Supplementary Note: Stepwise mutation of a nanobody against a Bacillota zinc finger protein

Target, a zinc finger protein from Bacillota (possibly one domain of it): MESKKFICIGCPKGCSLEVQHHEKKIHEISGYNCKIGLKYAETEFTEPKRTITTTVKLKSGLLPFVPVKTRDPVNKEKMFEVMNVIRKLEIESPVKVGDIVVSNIAGTGVDLVCTRNIKRVS

Starting nanobody, numbered sequentially along the chain: QVQLQESGGGLVQAGGSLRLSCAASGSIVRRNEVTWYRQAPGKQREWVATMLPSGQAIYASSVEGRFTLSRDNAKNTVYLQMNSLKPEDTAVYYCNLIERYRSYWGQGTQVTVSS

The structures and the binding effects described here all come from computation; none has been measured.

The first step makes the mutation E33->Q in CDR1, the first of the nanobody's three binding loops. The variant is predicted to bind better than the starting design. E33 hydrogen-bonds to both the backbone and the side chain of the target's S103, and packs against V102 and S103. Q33 keeps the bond to the S103 backbone and the packing on S103, but loses the rest. A likely reason for the gain is charge: glutamine can still hydrogen-bond to a neutral serine, without the cost of burying a negative charge. Q33 is carried forward.

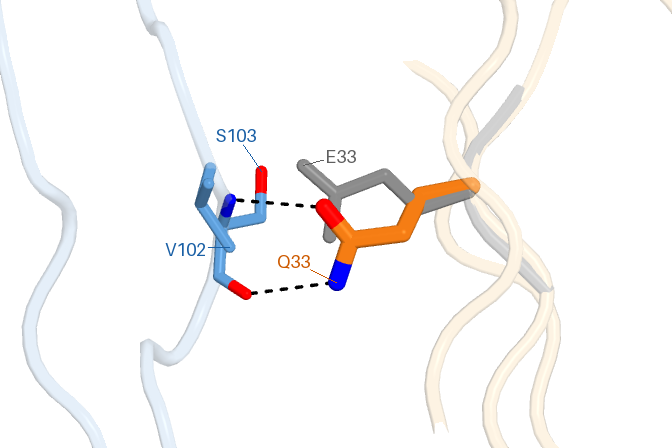
E33->Q near the target's V102 and S103, with the old side chain in gray, the new one in orange and the target's residues in blue. These views use one predicted model apiece and draw its polar contacts as dashes; only those that persist from model to model count as bonds in the text.

The next step combines L52->I and I58->L, both in CDR2, with I98->F in CDR3. Together they are expected to enhance affinity over the best design so far. L52 packs on the target's V102, while I52 makes only light contact with L89, E90, V101 and V102. At position 58 the packing on V85 stays, but V102 is exchanged for L89. The clearest growth is at position 98, where isoleucine only grazes S103 and phenylalanine packs on both I100 and S103. The larger aromatic surface may help, though the step cannot divide the credit among the three. All three mutations are carried forward.

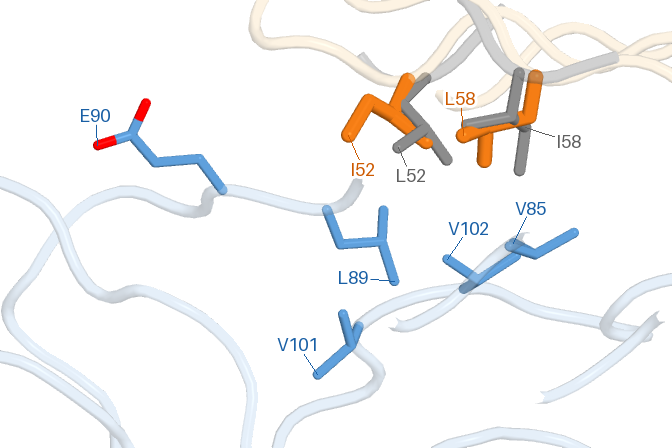
L52->I and I58->L near the target's V85, L89, E90, V101 and V102.

Position 33 is then changed again, by Q33->K alone. This variant is much less likely to bind, by the model, and Q33 stays. Glutamine's bond to the S103 backbone and its packing on S103 are the contacts at stake. With lysine the model settles on no dependable placement, so no new contacts can be read. One plausible reason is that lysine brings a positive charge to a spot where the neutral glutamine meets a neutral serine.

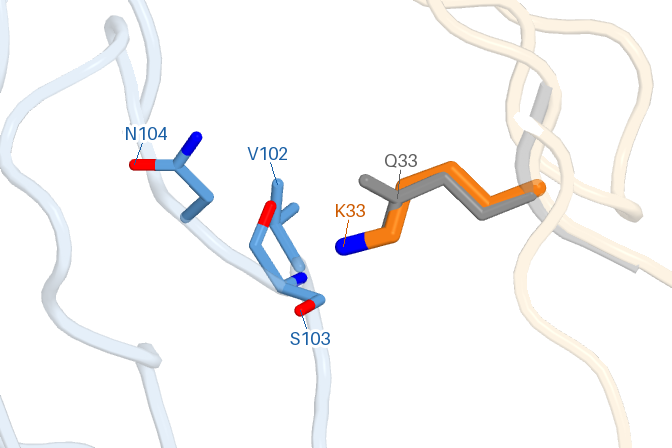
Q33->K near the target's V102, S103 and N104.

L58->T, in CDR2, is tested by itself. It is predicted to bind worse than the best design so far, and L58 is kept. Both side chains pack on the same two target residues, V85 and L89, so the list of contacts does not separate them. Threonine is smaller and more polar, however, and probably offers these greasy residues less hydrophobic surface.

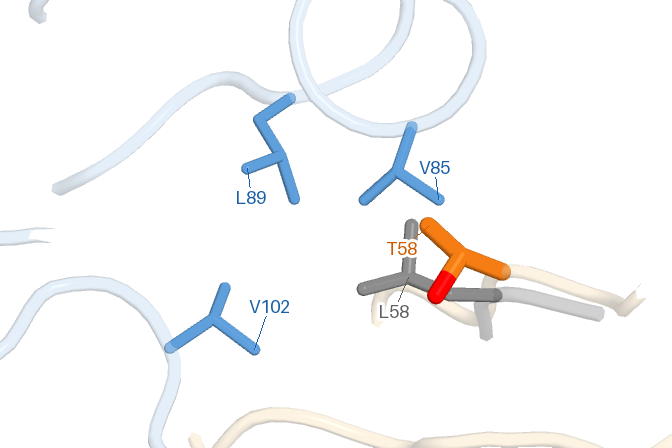
L58->T near the target's V85, L89 and V102.

Three mutations come together in the following step: I52->L in CDR2, and F98->E and S103->D in CDR3. The combination is expected to reduce affinity sharply and is dropped. In the best design so far, I52 lightly touches L89, E90, V101 and V102, F98 packs on the target's I100 and S103, and the binder's own S103 has no steady contact with the target. The variant has no reliable predicted pose. Putting a negative charge where F98 meets the hydrophobic I100 is a plausible source of trouble, but the three mutations are not separated.

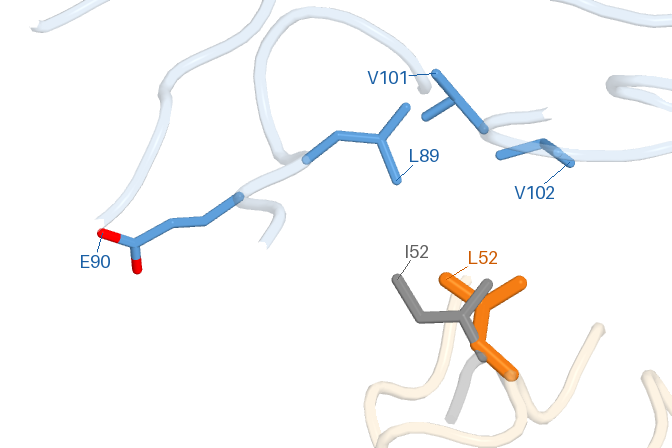
I52->L near the target's L89, E90, V101 and V102.

The next pair is Q33->S in CDR1 and I52->H in CDR2. By the model, it is far less likely to bind, and neither mutation is kept. Q33 bonds to the backbone of the target's S103, and I52 lies lightly against L89, E90, V101 and V102. Again no trustworthy pose emerges. Serine is shorter than glutamine and may not reach as far, while histidine is more polar than isoleucine; which of the two does the harm is unknown.

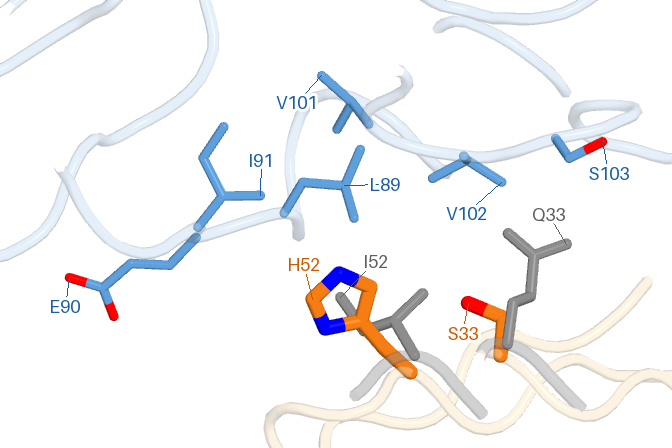
Q33->S and I52->H near the target's L89, E90, I91, V101, V102 and S103.

L58->F in CDR2 is now paired with F98->R in CDR3. The pair is predicted to bind worse, so the best design so far is unchanged. F58 still packs on V85 and L89 and adds K88. R98 packs on the target's S103, hydrogen-bonds to it and forms a salt bridge with D111, but no longer packs on I100. Framework residue W47 also loses its packing on V85. The new polar contacts may not repay the lost hydrophobic ones, though this pair alone cannot show which mutation matters.

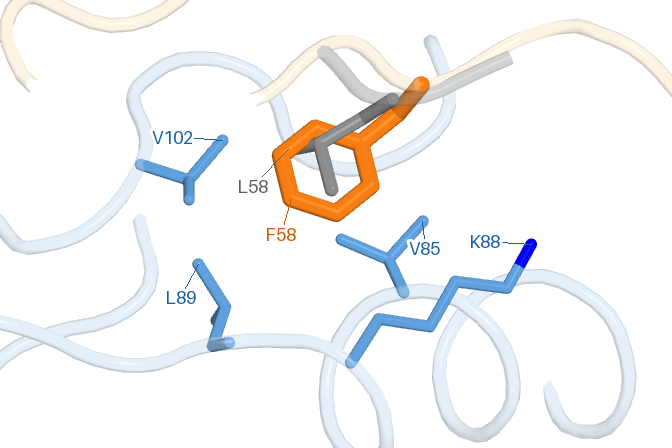
L58->F near the target's V85, K88, L89 and V102.

Next come three CDR2 mutations at once: I52->V, S54->R and L58->Q. A large loss of affinity is expected, and all three are set aside. Before the change, L58 packs on V85 and L89, I52 touches its neighbors lightly, and S54 only grazes E90. Afterwards the model gives no pose firm enough to interpret. Glutamine's polar side chain is a poor match for V85 and L89, which may contribute, but the blame cannot be assigned.

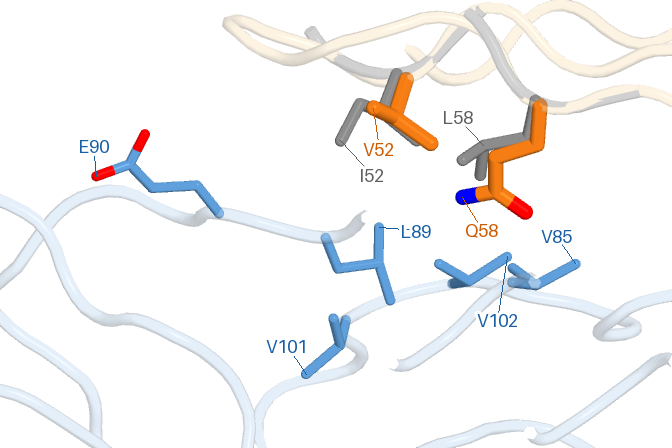
I52->V and L58->Q near the target's V85, L89, E90, V101 and V102.

Another triple follows: S54->G and L58->F in CDR2, with F98->L in CDR3. It is predicted to bind much worse and is not adopted. F58 packs on V85, K88 and L89, but L98 merely brushes the target's S103 and no longer packs on I100. G54 loses the faint touch on E90, and W47 stops packing on E81 and V85. The shrunken contact at position 98 is one likely contributor among several changes.

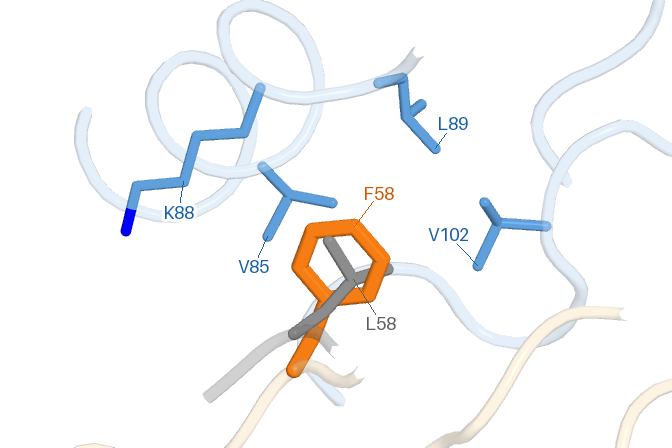
L58->F near the target's V85, K88, L89 and V102.

L58->F is then made on its own. Its predicted binding is about equal to that of the best design so far, so L58 remains. Phenylalanine keeps the packing on V85 and L89 and gains K88, while W47 loses its packing on V85. The gain and the loss may roughly cancel. Since this mutation is nearly neutral alone, it probably does not account by itself for the weaker results of the two earlier combinations that contain it.

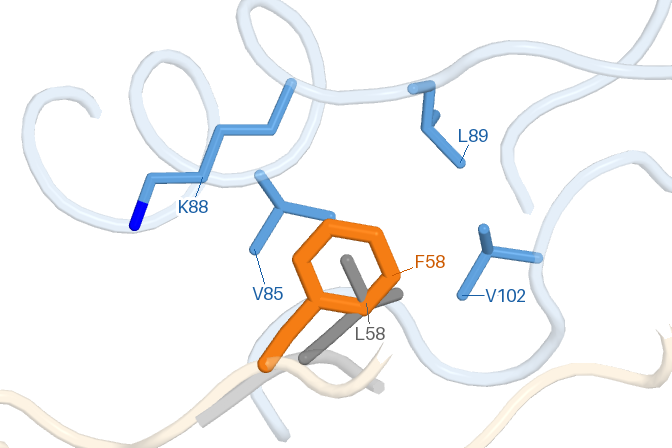
L58->F near the target's V85, K88, L89 and V102.

The next step joins Q33->N in CDR1 to F98->L in CDR3. The pair is much less likely to bind, by the model, and is discarded. At stake are Q33's bond to the S103 backbone and F98's packing on I100 and S103. No steady placement is predicted for the variant. Asparagine carries the same amide group as glutamine on a shorter side chain, so reach may matter here, but F98->L changes at the same time.

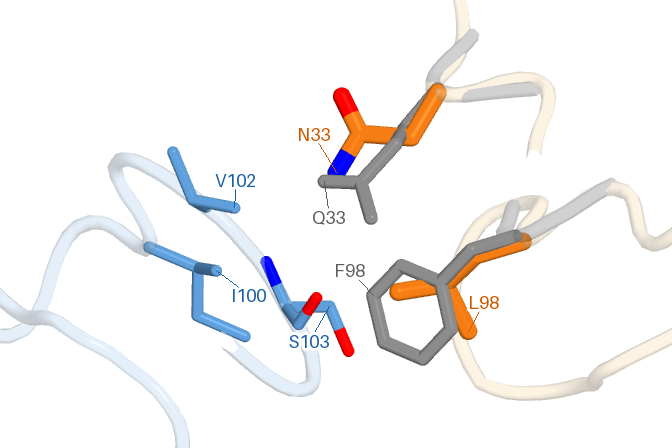
Q33->N and F98->L near the target's I100, V102 and S103.

I52->P, in CDR2, is a single change. It is expected to reduce affinity greatly, and I52 stays. Isoleucine makes only light contacts with L89, E90, V101 and V102, so lost packing seems too small a cause. Proline restricts the backbone and lacks the hydrogen a backbone bond needs, which may disturb the loop itself. The model offers no dependable pose to check this against.

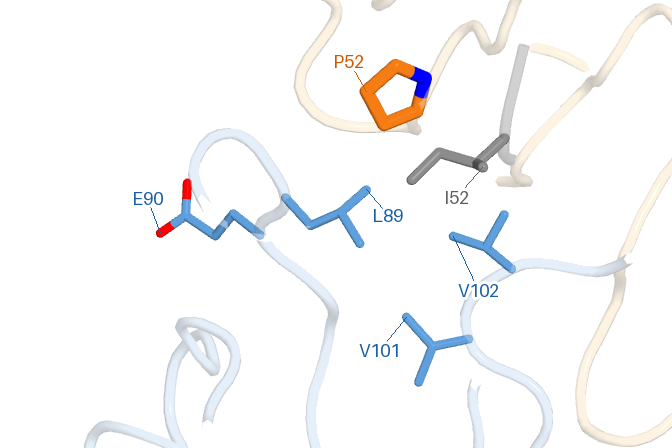
I52->P near the target's L89, E90, V101 and V102.

F98->L, in CDR3, is now isolated. It is predicted to bind worse than the best design so far, and F98 is retained. Phenylalanine packs on the target's I100 and S103, whereas leucine only skims S103. L58 gains packing on V102, which does not make up the difference. Leucine is hydrophobic too, so the smaller, non-aromatic side chain is the likely weakness.

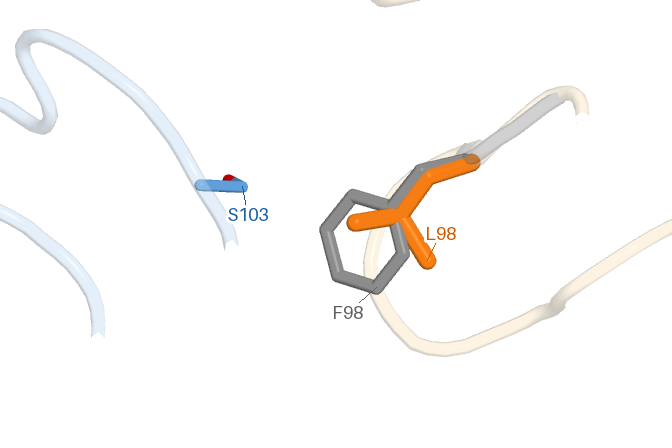
F98->L near the target's S103.

I52->W in CDR2 and F98->R in CDR3 are tried together. The variant is far less likely to bind, by the model, and both mutations are rejected. I52 sits lightly against L89, E90, V101 and V102, and F98 packs on I100 and S103. The predicted pose is too uncertain to show what replaces them. Tryptophan is much bulkier than isoleucine and may not fit, though F98->R could be equally at fault.

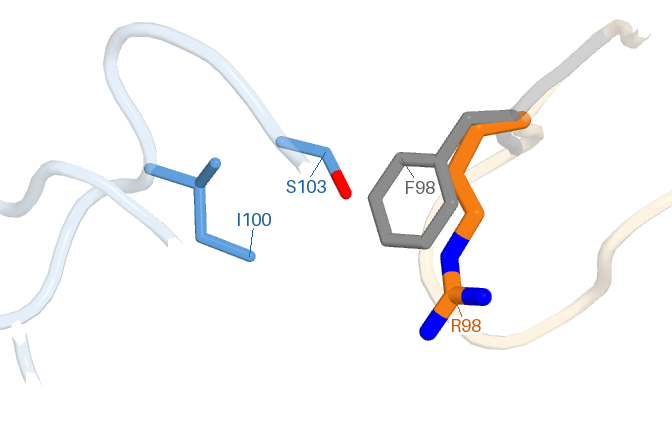
I52->W and F98->R near the target's I100 and S103.

The following step pairs Q56->Y in CDR2 with Y101->M in CDR3. A large drop in affinity is expected, and the pair is not kept. Q56 hydrogen-bonds to the backbone of the target's K88 and E90; Y56 packs on V85 and K88 instead, without those bonds. M101 packs on D99 and I100, where Y101 packs on I100 alone. The whole pose shifts: W47 loses E81 and V85, and L58 trades L89 for A106. Losing the two backbone bonds may be what loosens the arrangement, but the mutations are not tested apart.

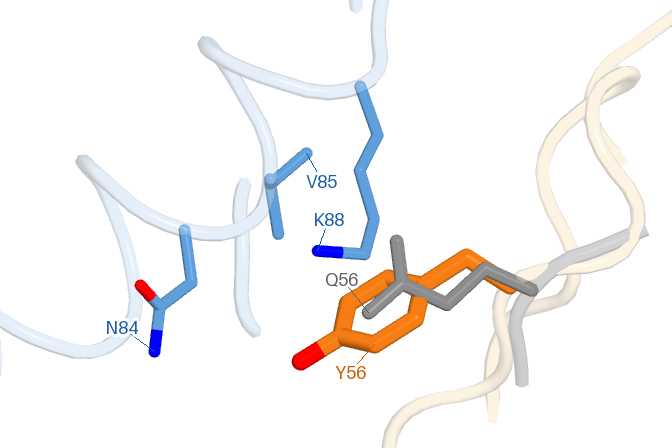
Q56->Y near the target's N84, V85 and K88.

A57->P in CDR2 and E99->D in CDR3 come next. Together they are predicted to bind better, and both are carried forward. Neither position has a steady contact with the target before or after, and Y101 even loses its packing on I100. The contacts therefore do not explain the gain. Proline may stiffen the loop, but that is only a guess, and the two mutations cannot be credited separately.

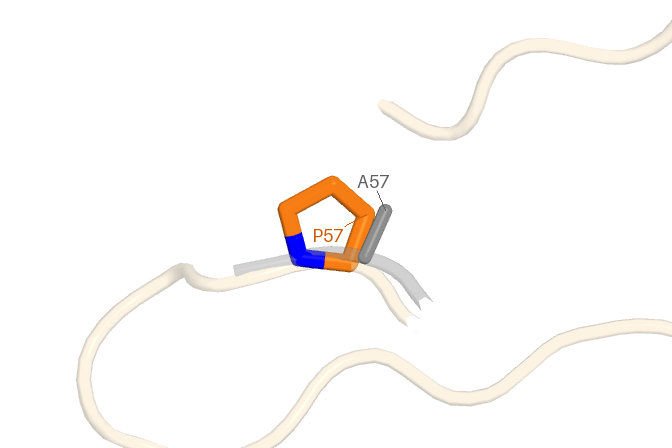
A57->P, with no target residue close enough to be drawn.

Q33->K returns in CDR1, this time with Q56->G in CDR2 and R100->Y in CDR3. The variant is predicted to bind much worse, and the best design so far stands. Q33 and Q56 both hydrogen-bond to the target's backbone, at S103 and at K88 and E90, while R100 only grazes D99 and I100. No reliable pose is found for the triple. Glycine has no side chain to make Q56's bonds, and lysine at position 33 also does badly alone, so either could contribute.

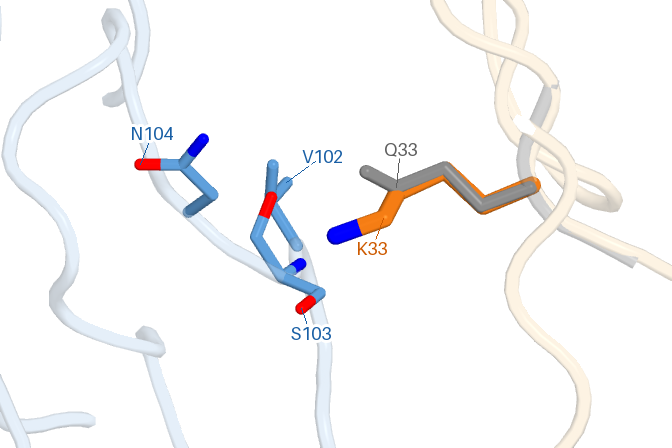
Q33->K near the target's V102, S103 and N104.

Three mutations are then combined: I52->L in CDR2, and D99->R and S103->N in CDR3. The model expects no real change in affinity, and the best design so far is kept. L52 packs on V102, where I52 only touches its surroundings. Positions 99 and 103 of the binder still make no steady contact. Y101 regains its packing on I100, while Q56 loses its packing on L89. These small exchanges may balance out.

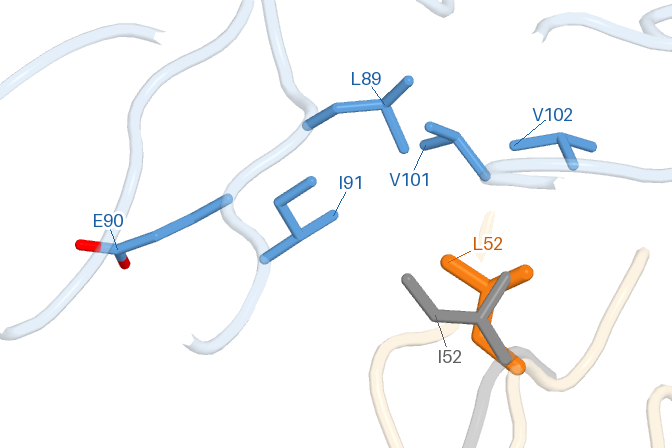
I52->L near the target's L89, E90, I91, V101 and V102.

The best design overall therefore carries E33->Q, L52->I, I58->L, A57->P, I98->F and E99->D. It is predicted to bind far better than the starting nanobody, with a confidently modelled interface.

Final design: QVQLQESGGGLVQAGGSLRLSCAASGSIVRRNQVTWYRQAPGKQREWVATMIPSGQPLYASSVEGRFTLSRDNAKNTVYLQMNSLKPEDTAVYYCNLFDRYRSYWGQGTQVTVSS

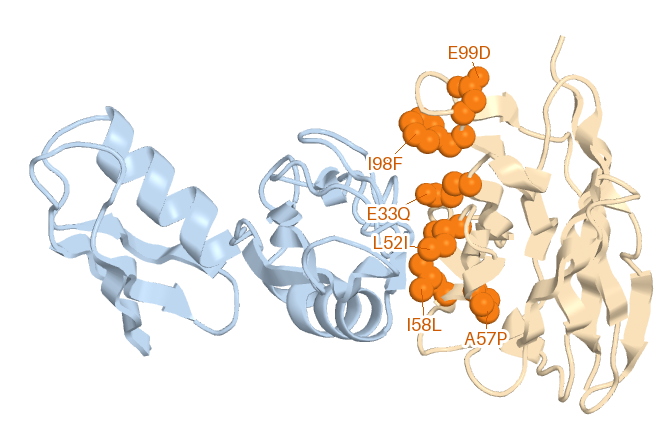
The whole final complex, with the target in pale blue, the binder in pale orange and the side chains that differ from the start as orange spheres.

Taken together, the predictions favor a binder that covers the target's hydrophobic residues and reaches its backbone with neutral polar side chains. Position 33 wants glutamine, for the S103 backbone: lysine fails alone, and serine and asparagine fail only in company. Position 58 wants a sizeable hydrophobic side chain against V85 and L89; leucine and phenylalanine serve about equally, and threonine is weaker. Position 98 favors phenylalanine, packed on I100 and S103. Leucine is weaker there, and the charged replacements appear only in combinations that lose. Q56 bonds to the backbone of K88 and E90 and looks worth keeping, though it is never changed alone.

Position 52 touches the target lightly yet is sensitive. Proline is to be avoided, leucine seems tolerable in one combination, and the doubts about histidine, valine and tryptophan rest on mixed steps. The gain from P57 and D99 is real only as a pair, and its cause is open. Framework residues W47 (on E81, V85, A106 and G107), Y37 (bonded to N104), S61 (bonded through its backbone to E81) and E64 (in a salt bridge with K88) complete the modelled interface. They are never mutated, so their importance is inferred from contacts alone.